A lone phenylalanine, set in a strand, stands out among the histidines, glutamates and aliphatic residues of a surface patch on a bacterial N-acetyltransferase. This enzyme is our target, and the binder is a nanobody of 116 residues.

Target sequence: MSEHVLKHNQKENKYEFHIDGHIAYITYDNQDGVLHLTHTIVPDALAGKGLAKKLTIAVMNEIELQGLKVQPQCSYIVAFMEKNPEYQHLQG

Starting nanobody: QLQLVESGGGLVQAGGSLRLSCTASGSPRAMGWFRQGPGKEREFVAYINVNYGILYYADSVKGRFTISRDNAKNTLYLQMNSLKSEDTAVYYCAAQQRPGARYFVWGKGTRVTVSS

Modelled complex:
Amino acid sequence: MSEHVLKHNQKENKYEFHIDGHIAYITYDNQDGVLHLTHTIVPDALAGKGLAKKLTIAVMNEIELQGLKVQPQCSYIVAFMEKNPEYQHLQG
Amino acid sequence: QLQLVESGGGLVQAGGSLRLSCTASGSPRAMGWFRQGPGKEREFVAYINVNYGILYYADSVKGRFTISRDNAKNTLYLQMNSLKSEDTAVYYCAAQQRPGARYFVWGKGTRVTVSS
């Protein structure tokens, strides 16, 4: 199974996967320890690889590791949270 | 019952390397390393989500530390290179039965001291 490292771009408020010279990412606004996840972007060059799901899972795990909470705003992540109840305890 | 045993801690000079090991008695689907330096709160170091092959590193260790797992031995490793005095801490192995589980199971820790 291919391994992906989650990169936290703090300066641009992004969580990123860097794959084959392309970047898939989730943007956020941090409001007092609650990360409002605003956009999920997978470039066309990386399409069809399940990266939106993998990236969302990576970000949810990172939020939990940091002791933070999440507010989904991006429609993809809203739907993800509905389908994956094990992450719902992170909603703040 | 999931149990975790760390090893590999010791005294090392700054700039040196050390490899920590953590053997699990079960088959956790997520494992990682945390550390607690003198007078500090426990902090995240590195973590692996086995189900999706996702690796996570704290910014302070990125590029210097590498987390890996030997699935056959149920053993988690932390390769620590270019060690700094700030890396001095007790390092704890941690595991979750599944990624996203609410609670971690913790090992007893292994001490790493980095001297200048």
């Amino acid at each position: 199974m291919s391994e992906h490292v989650l990169k936290h771009n703090q300066k641009e408020n992004k969580y990123e996967f860097h794959i084959d010279g392309h970047i898939a990412y989730i943007t956020y606004d941090n409001q007092d320890g609650v990360l409002h996840l605003t956009h999920t972007i997978v470039p066309d060059a990386l399409a069809g690889k399940g990266l939106a799901k993998k990236l969302t899972i990576a970000v949810m795990n990172e939020i939990e590791l940091q002791g933070l909470k999440v507010q989904p705003q991006c429609s993809y992540i809203v739907a993800f949270m509905e389908k994956n109840p094990e992450y719902q305890h992170l909603q703040g | 019952q999931l149990q975790l045993v760390e090893s590999g801690g010791g005294l090392v000079q700054a700039g040196g390397s050390l490899r920590l090991s953590c053997t699990a008695s079960g088959s956790p689907r997520a494992m990682g390393w945390f550390r607690q330096g003198p007078g500090k709160e426990r902090e995240f170091v590195a973590y692996i989500n086995v189900n999706y092959g996702i690796l996570y590193y704290a910014d302070s260790v990125k590029g210097r530390f590498t987390i890996s797992r030997d699935n056959a031995k149920n053993t988690l490793y932390l390769q620590m290179n270019s060690l700094k005095s700030e890396d001095t801490a007790v390092y704890y192995c941690a595991a979750q039965q599944r990624p996203g589980a609410r609670y971690f199971v913790w090992g007893k820790g292994t001490r790493v001291t980095v001297s200048s």

All structures and binding outcomes here are computed predictions, and none comes from experiment. Numbering runs sequentially along each chain and follows no antibody scheme. Each variant is compared with the baseline, the best design so far. Initially this is the starting nanobody, which cannot be placed on the target with confidence.

## Variant 1: I54->L

When I54->L is modeled, the complex is destabilized. The mutation moves the branch point of a hydrophobic side chain in the binder's CDR2, its second complementarity-determining region. Neither design has a reliable pose, so contacts cannot explain the loss.

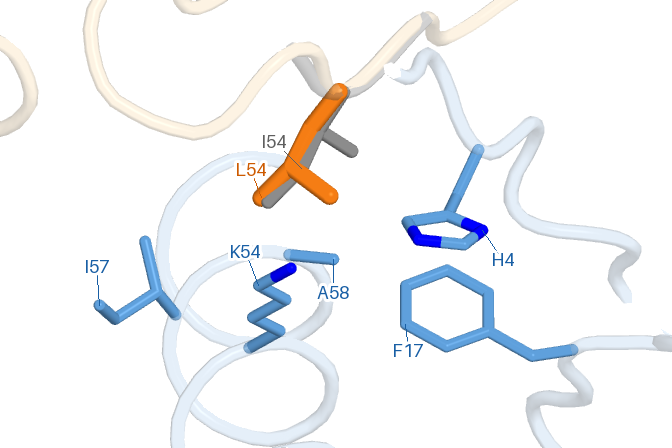
I54->L near target F17, K54 and A58, with the old side chain gray, the new one orange and target residues blue. Here and below, any dashes link polar atoms that lie close in one sampled model; a bond that most other predictions lack is treated as absent in the text.

## Variant 2: Y52->F

As far as predicted binding goes, Y52->F is detrimental. This CDR2 residue keeps its ring and loses its hydroxyl. The hydroxyl may be useful, but with both poses uncertain we cannot assign it a partner.

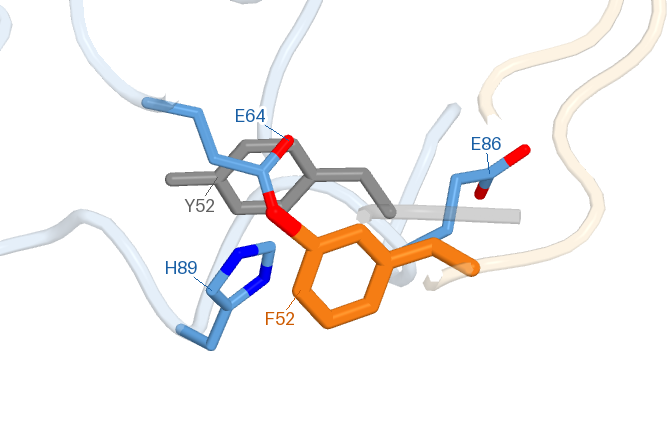
Y52->F near target E64, E86 and H89, with the old binder laid onto the new pose.

## Variant 3: Y56->E

If Y56->E is made, the baseline is expected to remain the better binder. An aromatic ring just past CDR2 gives way to a smaller, negatively charged group. The complex is still undefined and offers no structural explanation.

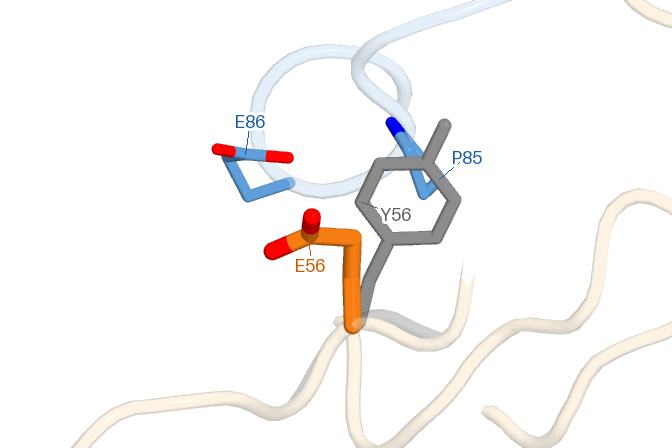
Y56->E near target P85 and E86, with the old binder laid onto the new pose.

## Variant 4: I54->F

Versus the baseline, I54->F is predicted to bind worse. Again there is no trustworthy pose. Since an isomer and a larger ring both fall short, the position may prefer the β-branched shape of isoleucine.

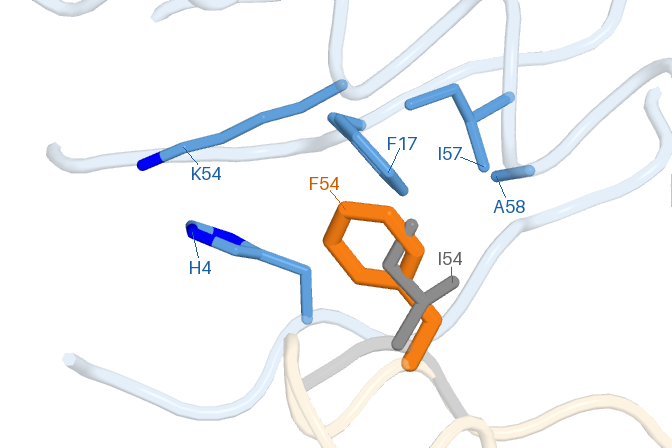
I54->F among target H4, F17, K54, I57 and A58.

## Variant 5: A30->G and N49->D

The variant combining A30->G and N49->D is computed to be a far better binder than the baseline. A well-defined complex now appears, in which D49 of CDR2 hydrogen-bonds to N61 on a target helix. A carboxylate is a good acceptor for the amide NH₂ of asparagine. The binder's G30, in CDR1, makes no persistent contact, although glycine could act indirectly by freeing the backbone. This comparison cannot divide the credit, and both mutations enter the baseline.

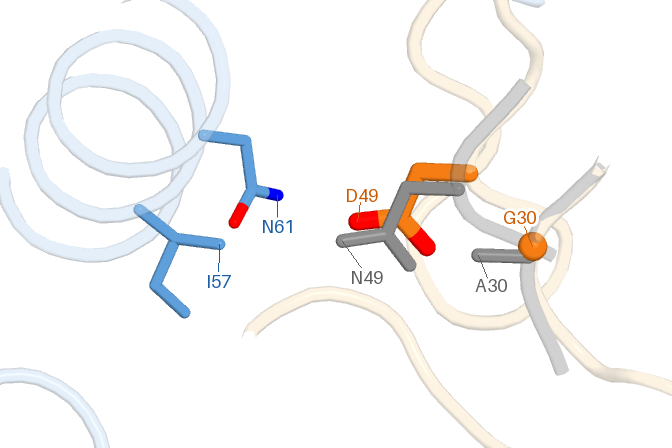
N49->D and A30->G, with target I57 and N61.

## Variant 6: D49->Q

Modeling D49->Q greatly destabilizes the complex. Aspartate bonds to target N61, whereas glutamine leaves the whole pose uncertain. Glutamine can also form hydrogen bonds, so its extra length or missing charge is the likely problem.

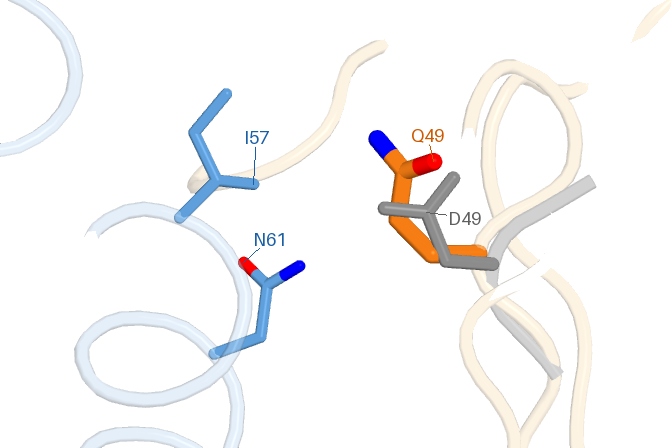
D49->Q beside target I57 and N61.

## Variant 7: L55->Y

For binding to the target, L55->Y is predicted to be beneficial. At the end of CDR2, leucine rests against target E3 and V5 while its backbone hydrogen-bonds to the backbone of target H4 and L6. Tyrosine preserves all this and adds a hydrogen bond to E3, and elsewhere binder F104 gains contact with target E64. A broad ring with a polar tip plausibly suits this partly charged, partly hydrophobic surface. Y55 joins the baseline.

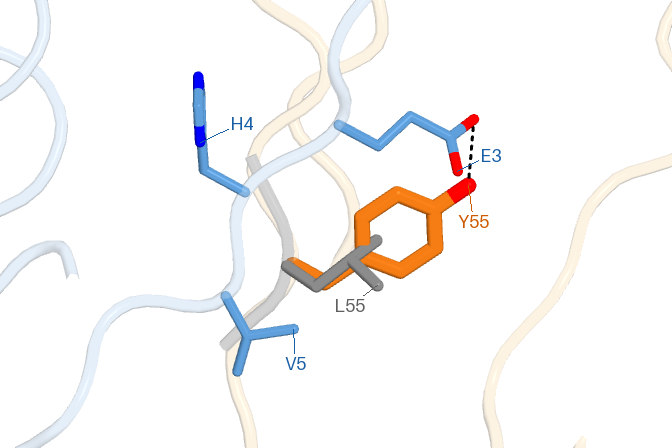
L55->Y alongside target E3, H4 and V5.

## Variant 8: Y52->K and G100->Y

If Y52->K and G100->Y are made together, the baseline is predicted to remain much the better binder. Beforehand, binder Y52 lies against target K54 and I57, and the backbone of G100, in CDR3, hydrogen-bonds to target H89. Afterward no reliable pose remains. Placing a lysine near target K54 may cause repulsion, and replacing glycine may crowd the loop, but the effects cannot be separated.

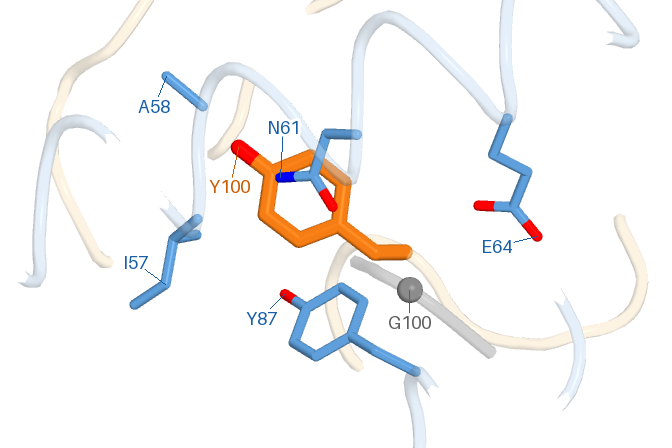
G100->Y near target N61, E64 and Y87, with the variant laid onto the earlier pose.

## Variant 9: Y56->R

Compared with the baseline, Y56->R binds far worse in the model. Binder Y56 nestles among target L6, A58, N61, E62 and L65, hydrogen-bonding to N61 and the backbone of A58. With arginine, the nanobody has no dependable placement. Although target E62 might seem to invite a positive charge, the results for glutamate and arginine together suggest that the position needs its uncharged ring.

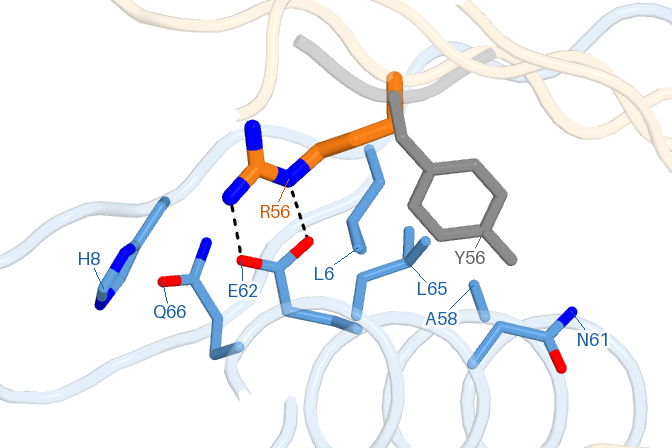
Y56->R among target L6, A58, N61, E62 and L65.

## Variant 10: R98->A

The R98->A variant is predicted to be a better binder than the baseline. Neither side chain at this CDR3 position steadily touches the target. Elsewhere, binder D59 gains contact with target Q10, and binder K62 hydrogen-bonds to the backbone of target H8. In exchange, binder Y52 leaves target K54, and binder Y55 and Y56 lose their hydrogen bonds to target E3 and the A58 backbone, respectively. The benefit appears indirect, perhaps through a change in how the nanobody sits. A98 is carried forward.

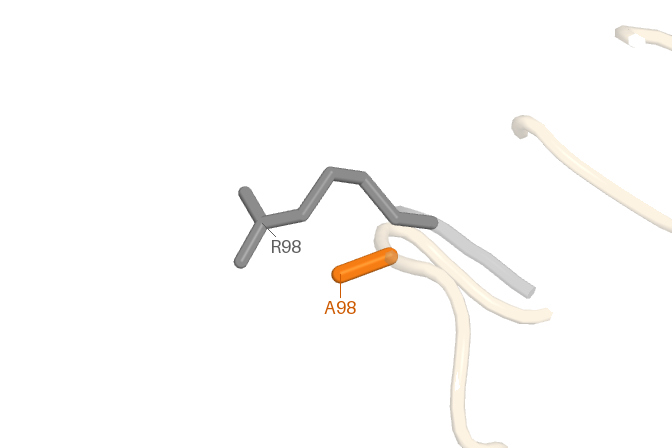
R98->A, with no target residue near enough to be drawn.

## Variant 11: P28->V

When P28->V is modeled, the stability of the complex is essentially unaffected. Neither proline nor valine at this CDR1 position has a lasting target contact. Binder Y55 regains its hydrogen bond to target E3 without evident benefit, and the baseline keeps proline.

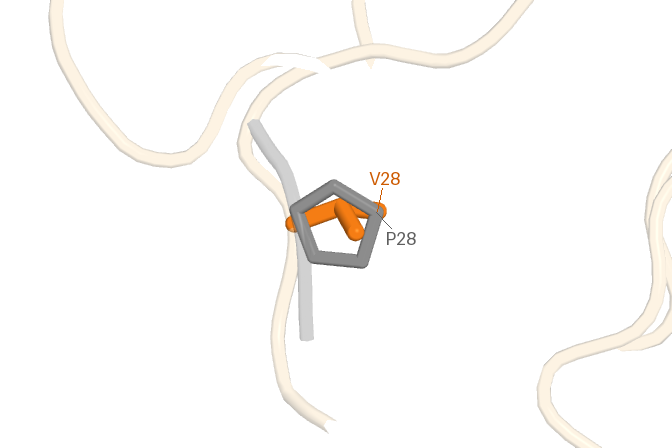
P28->V, with no target residue within drawing range.

## Variant 12: Y55->L

In terms of predicted binding, the reversion Y55->L is detrimental. Leucine retains the backbone bonds to target H4 and L6 and the contact with V5, but no longer reaches E3. Binder D59 also loses its packing against target Q10, while binder Y52 recovers target K54. As in variant 7, the larger tyrosine seems to cover this stretch better.

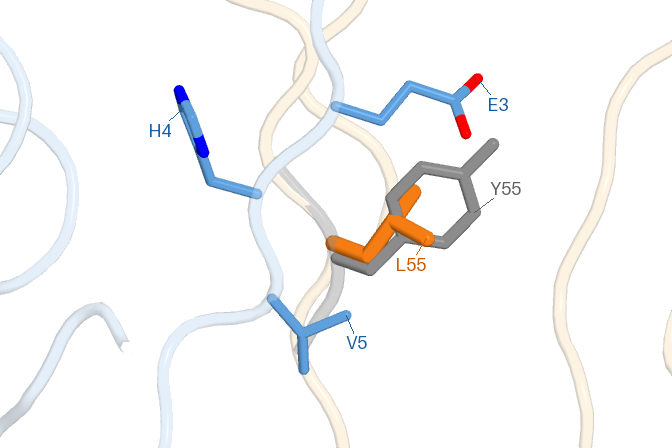
Y55->L beside target E3, H4 and V5.

## Variant 13: Y55->L and Q96->R

If Y55->L is paired with Q96->R, the baseline is still expected to bind better. In CDR3, Q96 has no regular partner, whereas arginine forms a salt bridge with target E64. However, leucine again gives up target E3, binder D59 stops packing against target Q10, and binder K62 loses its bond to target H8. The new salt bridge does not rescue the leucine design, and the value of Q96->R alone is unknown.

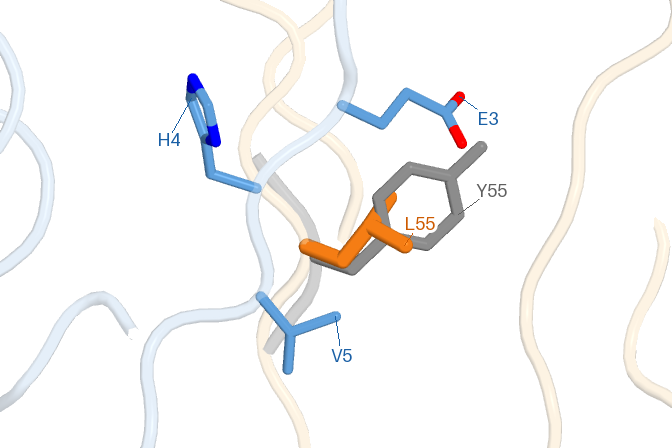
Y55->L in the double mutant, with target E3, H4 and V5.

## Variant 14: Y47->L

Against the baseline, Y47->L is computed to bind far worse. The tyrosine, in the framework just before CDR2, presses on target L65, which leucine only grazes. Binder Y56, D59 and K62 lose contacts with target E62, Q10 and H8, respectively, although binder Y55 regains its bond to target E3. Hydrophobic character apparently is not enough here without the reach of the ring.

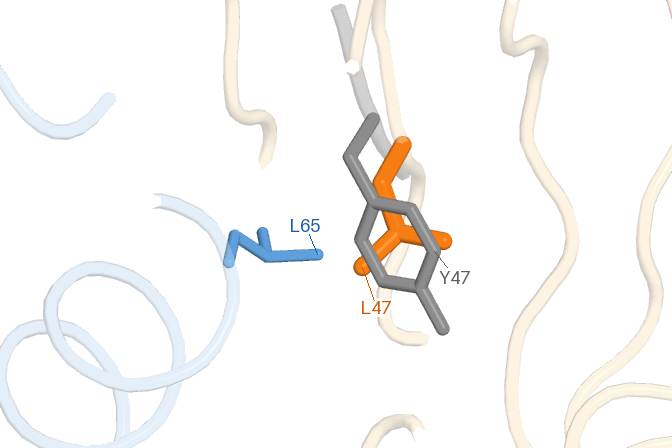
Y47->L opposite target L65.

## Variant 15: Y52->R

The Y52->R variant is predicted to be a much poorer binder than the baseline. Tyrosine lies against target I57, and with arginine the pose becomes unreliable. A flexible cation probably suits neither that hydrophobic side chain nor the nearby target K54. This agrees with variant 8, but here position 52 changes alone.

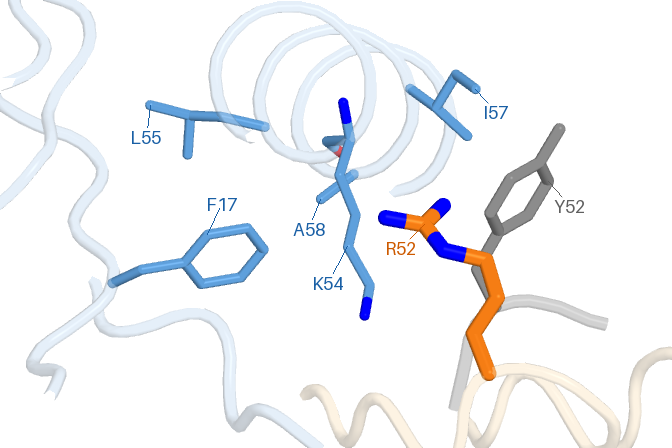
Y52->R near target F17, K54 and I57, with the variant laid onto the earlier pose.

## Variant 16: Y55->M

With Y55->M modeled, the complex is strongly destabilized. Methionine still touches target E3 and V5 and keeps the backbone bonds to H4 and L6, so local contacts do not explain the loss. Farther off, binder G53 loses its backbone bond to target H4, and binder D59 loses its bond to target H8 and its packing on Q10, while binder Y52 gains target K54. The rigid ring may help keep its neighbors aligned.

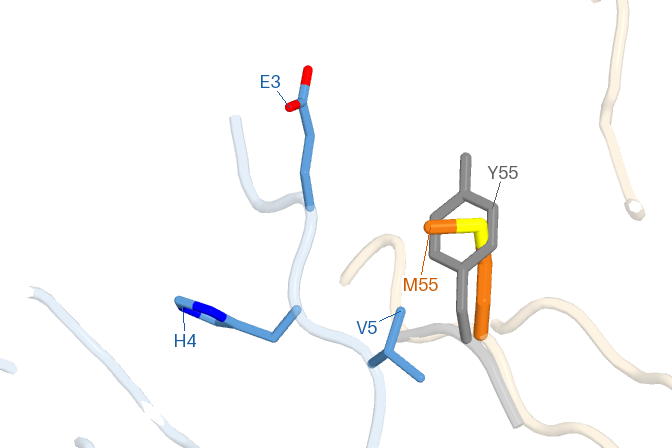
Y55->M against target E3, H4 and V5.

## Variant 17: D49->N

As far as predicted binding goes, D49->N is severely detrimental. The baseline's aspartate bonds to target N61, but asparagine, of almost the same size, yields no secure pose. Taken with the glutamine result, this points to the carboxylate as the important feature. It also shows that G30 cannot sustain the modeled complex without D49, though whether glycine helps remains untested.

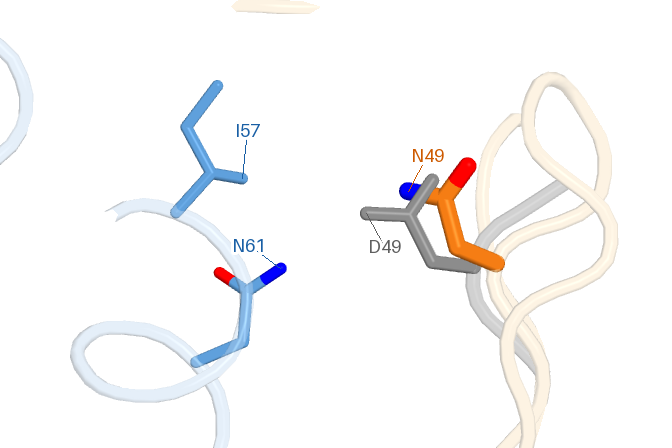
D49->N near target I57 and N61, with the variant laid onto the earlier pose.

## The resulting design

The best design is variant 10, which carries A30->G, N49->D, L55->Y and R98->A. It is predicted to bind far better than the starting nanobody, and its interface is modeled with confidence.

Final sequence: QLQLVESGGGLVQAGGSLRLSCTASGSPRGMGWFRQGPGKEREFVAYIDVNYGIYYYADSVKGRFTISRDNAKNTLYLQMNSLKSEDTAVYYCAAQQAPGARYFVWGKGTRVTVSS

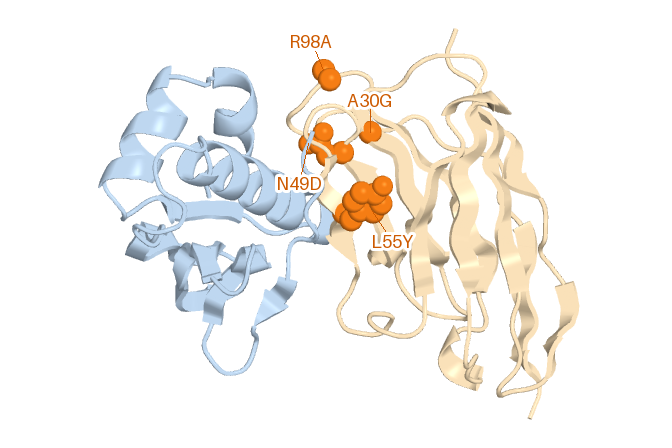
The final complex, with the target pale blue, the binder pale orange and side chains that differ from the start as orange spheres.

Along the target's helix, the predictions favor a short carboxylate at binder position 49 and tyrosine at 56, both hydrogen-bonded to target N61. They favor a large ring at binder position 47, which joins F34, F44, Y56 and F104 around target L65. Tyrosine is preferred at 52, against target I57, and isoleucine at 54, against target F17, K54 and A58.

Along the target's N-terminal stretch, the favored arrangement pairs the backbone of binder G53 with target H4, and that of Y55 with H4 and L6. Tyrosine is the best side chain tried at 55 for covering target E3 and V5. Binder D59 adds polar contacts with target H8 and Q10, and binder K62 with the H8 backbone. Away from the interface, alanine is favored over arginine at 98.

The predictions argue against neutral amides at binder position 49, positive charge at 52, either charge at 56, and aliphatic replacements for the rings at 47 and 55.